The target was an invasion associated locus B family protein from Hyphomicrobiales, possibly a single domain of it.

Target sequence: MPAEWFKVCSTQGENEICNTQYTLIADTRQLITAVNLINVKGKVNQKVLQAVVPTGRVIPAGVQVKVDDKAPQTLNYSVCFQDRCIAEAELTDAMVASMKAGKQMNVTSINFQRQANPVPITLSGFTDAYDGAPKAQPELAQRQQELNEALQKQAEERRKKFEEAQNAAKSGAAAQ

Starting 70-residue minibinder: SLSDEGGNFVLWPPKKYENKPDFVRVLVILVREILKKIKDKDEETKKKVKEAIKEEFKKLGIKVLFIDQN

The site centered on the target strand from N76 to C80, whose edge paired with the binder's first strand. Around it lay the target's aromatic F81, acidic E88 and E90, and a long helix carrying L151. All structures here were predicted, and every outcome came from scoring their interfaces, with nothing measured. Edited positions always refer to the binder.

## Design 1

V to R at position 28 was inferior to the start by the score. This helix valine had rested against target S78. Arginine kept that contact and hydrogen-bonded to its backbone, but binder R32 lost its salt bridge to target E88, perhaps displaced by a second positive charge one turn away.

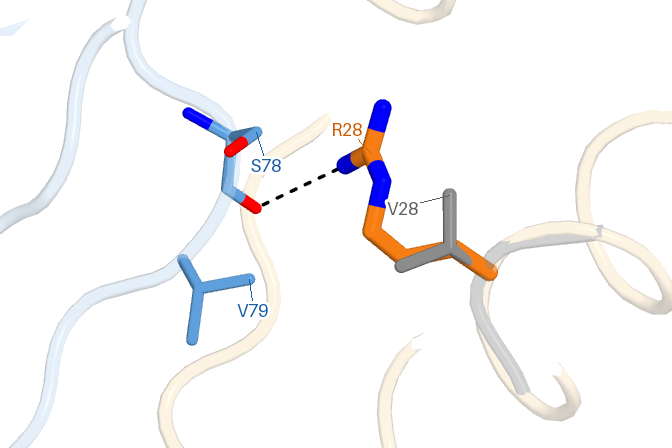
V to R at position 28 beside target S78 and V79, with the old side chain gray, the new one orange and target residues blue. In every panel, a dashed line is a polar contact in that particular model; only those that persist from model to model count as bonds in the text.

## Design 2

Y to W at position 17 with P to N at position 21 was disfavored by the calculation. Either ring only grazed target F81, while the asparagine added a hydrogen bond to target R84. The contacts did not explain the decline, and the start remained the running best.

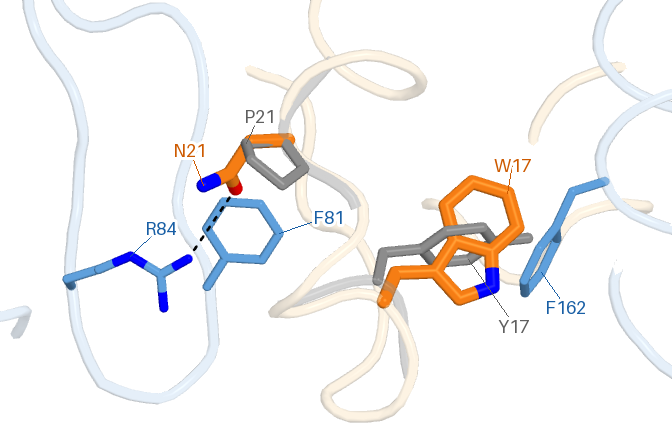
P to N at position 21 and Y to W at position 17, with target F81, R84 and F162.

## Design 3

With N to Q at position 8, computed binding went up. The loop asparagine had hardly reached target N76. Glutamine, one methylene longer, lay against it and hydrogen-bonded to it, suggesting that reach mattered. Binder D4 also gained a hydrogen bond there. This became the running best.

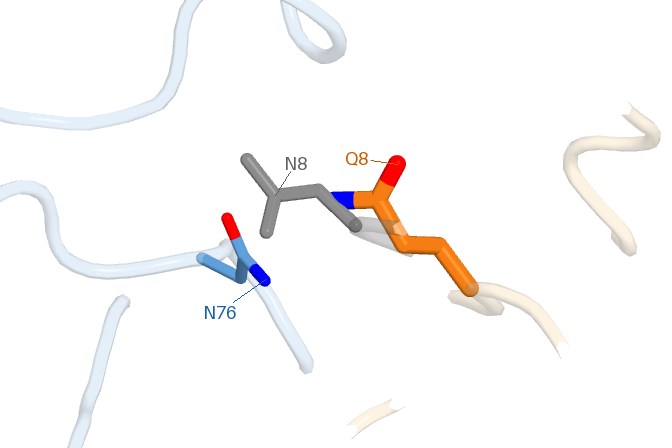
N to Q at position 8, with target N76.

## Design 4

V to F at position 24 made the modelled interaction much weaker. Valine had contacted target V79 and F81 from the binder's helix. Phenylalanine met only the latter, probably being too bulky to fit, and binder D4 lost its hydrogen bond.

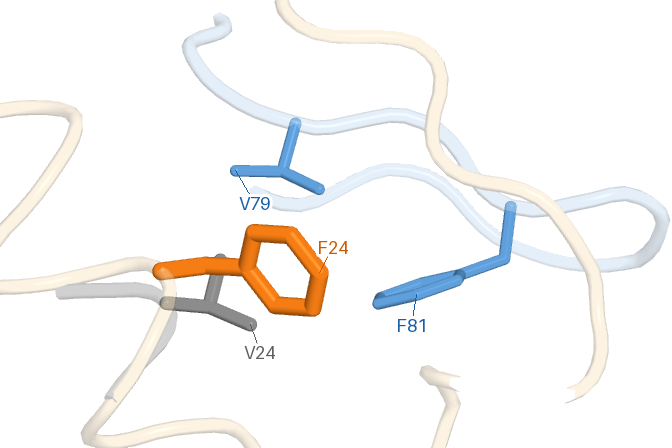
V to F at position 24, with target V79 and F81.

## Design 5

P to A at position 13 was predicted to be harmless, without displacing the running best. Just past the binder's strand, alanine kept proline's contact with target F81 but exchanged packing against target V79 for a backbone hydrogen bond to target C80, apparently an even trade.

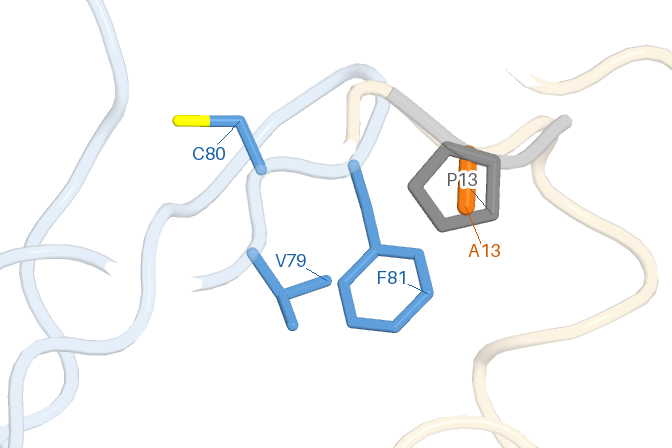
P to A at position 13, with target V79, C80 and F81.

## Design 6

W to F at position 12, K to D at position 20, D to V at position 22 and V to Y at position 26 were together superior by the score, and all were carried forward. Phenylalanine preserved the contact with target C80. The other new residues held no consistent contacts, and the old valine's packing against target A155 disappeared, leaving the gain unexplained.

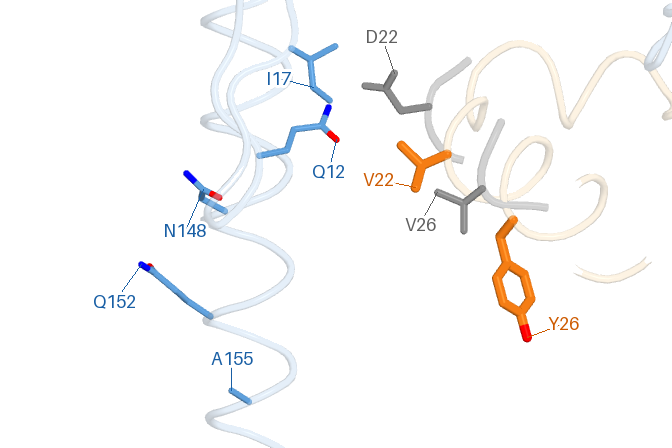
D to V at position 22 and V to Y at position 26, with target N148, Q152 and A155.

## Design 7

V to I at position 24 left computed binding about level and was not kept. Both side chains leaned on target V79, so there seemed to be room for one more carbon.

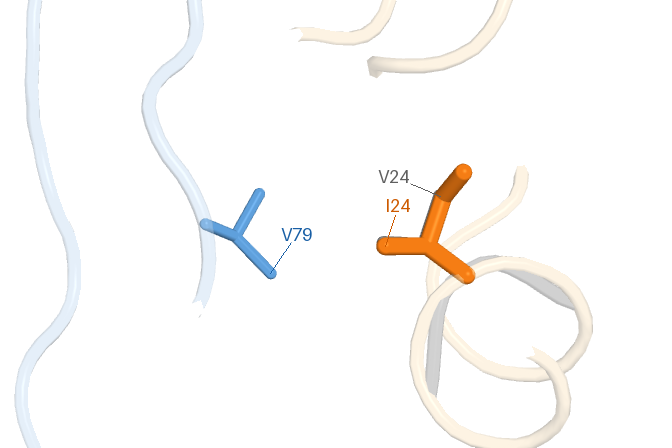
V to I at position 24, with target V79.

## Design 8

S to F at position 1 with F to N at position 9 was strongly disfavored by the calculation. The terminal ring found contacts with target Q46, V48, A89 and E90, while position 9 stayed marginal. However, binder L2 lost target V48, binder D4 lost target N76 and binder V10 lost target C80. Either edit could have shifted this segment.

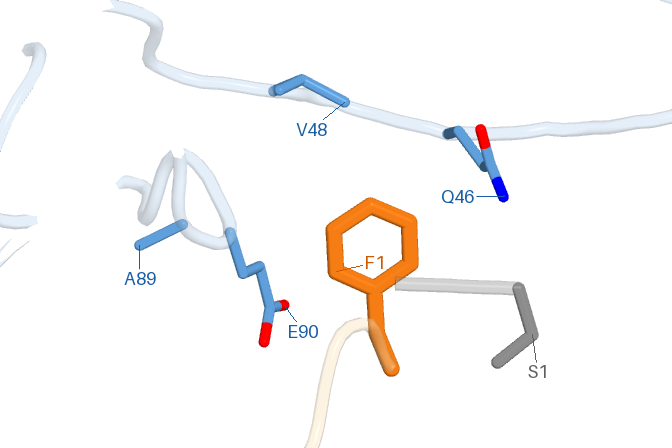
S to F at position 1, with target Q46, V48, A89 and E90.

## Design 9

With P to A at position 13 and V to R at position 28, computed binding went down sharply. Each repeated its earlier hydrogen bond to the target backbone, but binder R32 lost its salt bridge, binder D4 its hydrogen bond and binder V10 its contact with target C80. Neither edit alone had cost so much in earlier designs.

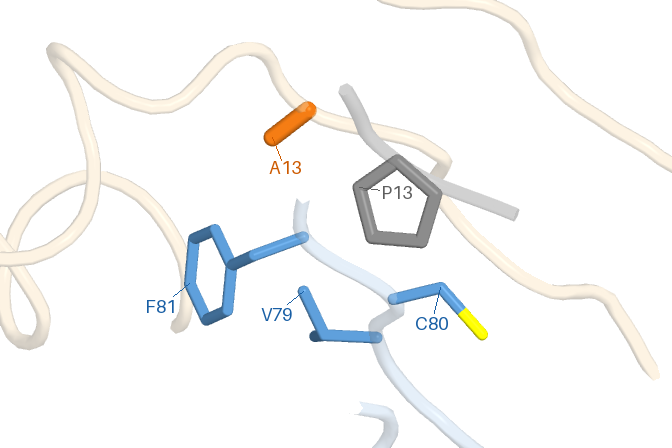
P to A at position 13, with target V79, C80 and F81.

## Design 10

F to Y at position 9, L to K at position 11, F to W at position 12 and P to A at position 13 were together far inferior by the score. They rewrote the segment paired with target S78 and C80. The binder could not be placed reliably, so no new contacts could be read.

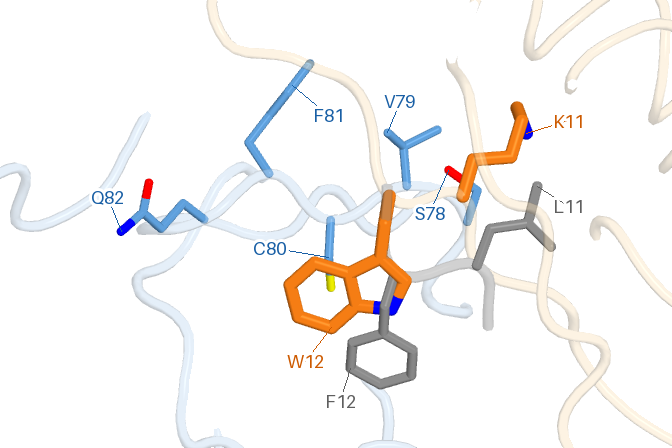
L to K at position 11 and F to W at position 12, with target S78 through Q82.

## Design 11

F to I at position 9 was predicted to be very harmful. Both residues merely brushed target Y77 and S78, yet neighboring contacts shifted: binder V10 left target C80, and binder Q8 moved its hydrogen bond from target N76 to the target Y77 backbone. The ring may have supported the binder's own strand.

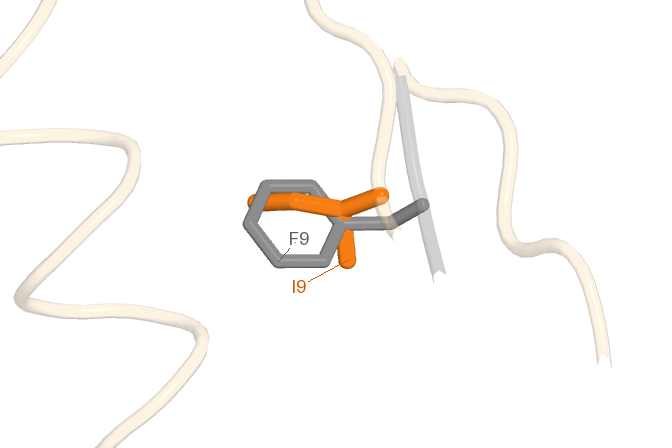
F to I at position 9, with no target residue near enough to draw.

## Design 12

L to K at position 11 made the modelled interaction far weaker. Leucine's backbone had hydrogen-bonded to target S78 and C80, and with lysine the binder's placement became uncertain. Since lysine offers the same backbone groups, the hydrophobic side chain probably helped hold the strand in position.

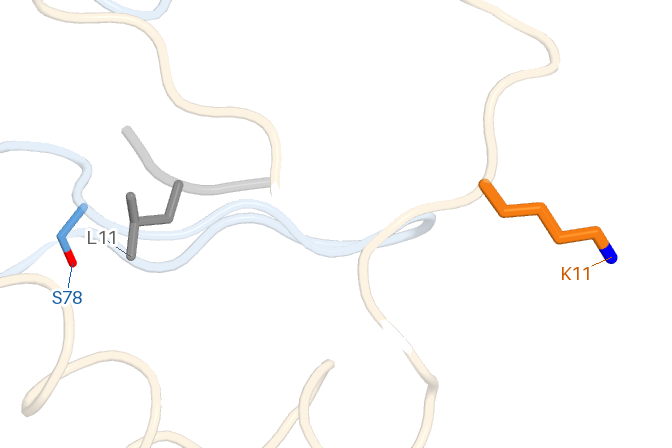
L to K at position 11, overlaid on the earlier pose beside target S78.

## Design 13

Q to S at position 8, L to I at position 11, P to L at position 13 and K to F at position 15 were heavily disfavored as a set by the calculation. The old residues had engaged the target from N76 to F81 and skimmed target Q82. No dependable pose emerged, and no single edit could be blamed.

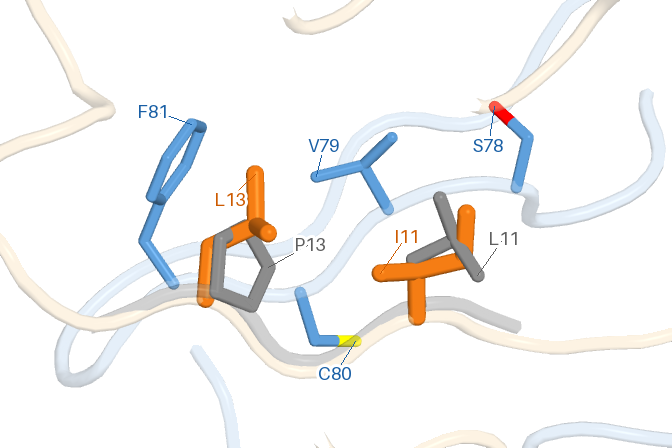
P to L at position 13 and L to I at position 11, overlaid on the earlier pose beside target S78 through F81.

## Design 14

N to K at position 19 was neutral by the score and was not retained. The loop asparagine had no lasting contact and lysine only grazed target L151, so little changed at the interface.

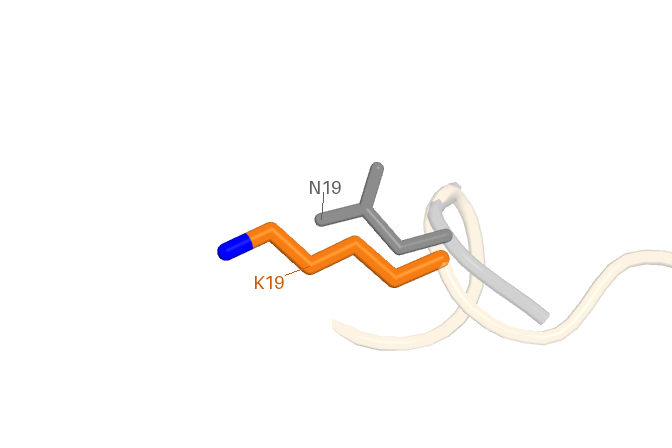
N to K at position 19, with no target residue near enough to draw.

## Design 15

With L to F at position 2 and F to L at position 12, computed binding went down. Position 2 still lay against target V48, A89 and E90, and position 12 against target C80. Shape may have mattered, but the contacts revealed no cause.

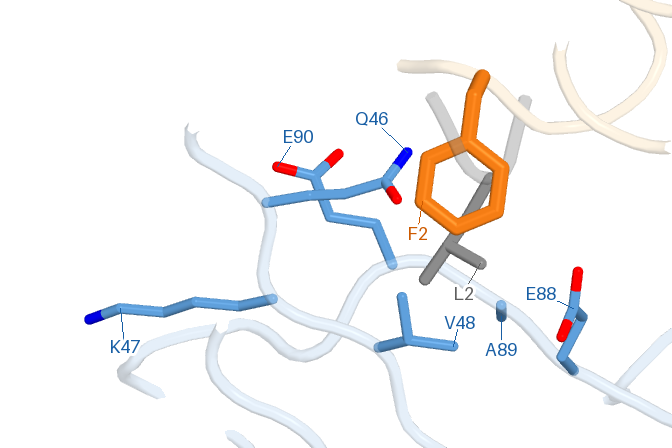
L to F at position 2, with target V48, A89 and E90.

## Design 16

F to R at position 12 with E to D at position 18 was predicted to be harmful. Arginine still met target C80 but put charge where a nonpolar ring had been. The shorter aspartate lost glutamate's packing against target F81 and swapped a salt bridge to target R84 for a backbone hydrogen bond, while staying near the like-charged target D83. Either edit could have been costly.

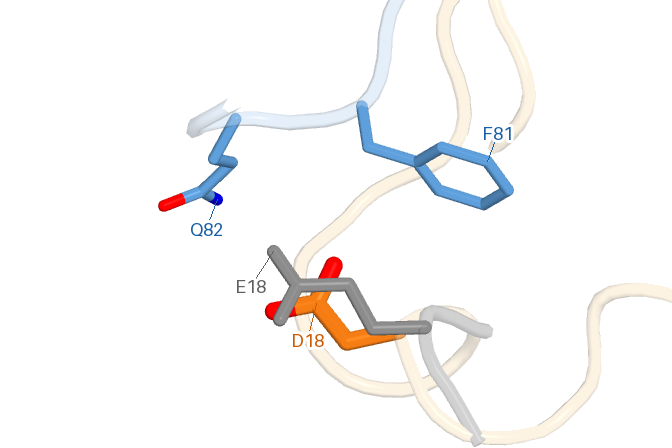
E to D at position 18, with target F81 and Q82.

## Design 17

E to D at position 5, P to A at position 13, N to D at position 19 and V to R at position 28 made the modelled interaction much weaker. The aspartates scarcely engaged the target. Alanine and arginine again bonded to its backbone, while binder L2, D4 and V10 lost contacts, much as the latter two had in design 9.

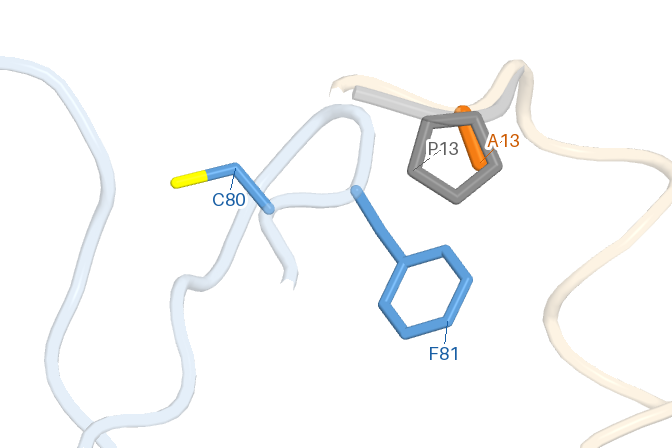
P to A at position 13, with target C80 and F81.

## Design 18

L to Y at position 30 with I to V at position 67 was favored by the calculation and became the running best. Tyrosine reached target F162, which leucine had not, and valine preserved the contact with target P60. Binder D20 gained a hydrogen bond to target Q154, though binder E18 lost its salt bridge. Aromatic packing plausibly helped, but neither edit was tried alone.

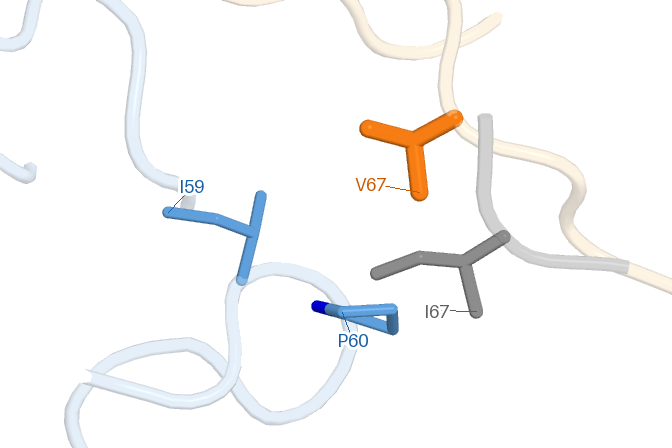
I to V at position 67, with target I59 and P60.

## The overall best

Design 18, carrying the edits of designs 3 and 6 as well as its own, was far superior to the start by the score and had a confidently predicted interface.

Final sequence: SLSDEGGQFVLFPPKKYENDPVFVRYLVIYVREILKKIKDKDEETKKKVKEAIKEEFKKLGIKVLFVDQN

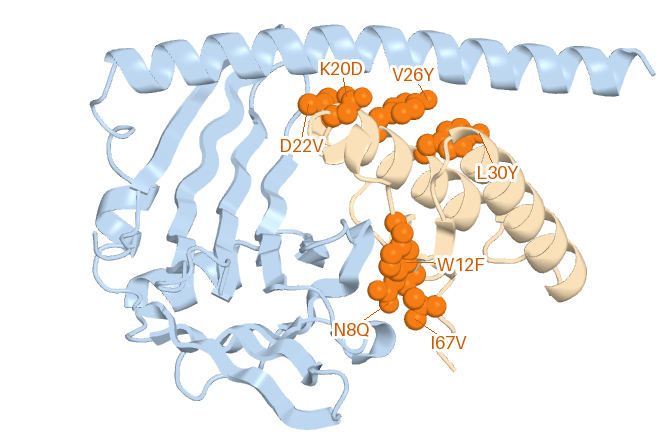
The final complex, with the target pale blue, the binder pale orange and side chains differing from the start as orange spheres.

## What the predictions favored

The predictions favored a hydrophobic binder strand paired with target S78 to C80: L11 for backbone pairing, V10 and an aromatic residue at position 12 for packing, and F9 apparently for support. Around it, they preferred glutamine at position 8 to reach target N76, compact aliphatic residues at positions 24 and 28, and retention of binder R25 and R32 opposite target E88.

In the final model, the binder also covered the target's long helix. Binder F23, Y26 and Y30 gathered around target F162, and binder D20 formed a salt bridge with target R158, although their separate contributions were untested.

The edits to avoid, by the calculation, were isoleucine at position 9, lysine at position 11, phenylalanine at position 24 and arginine at position 28. Added hydrogen bonds often failed to make up for disturbing contacts already in place.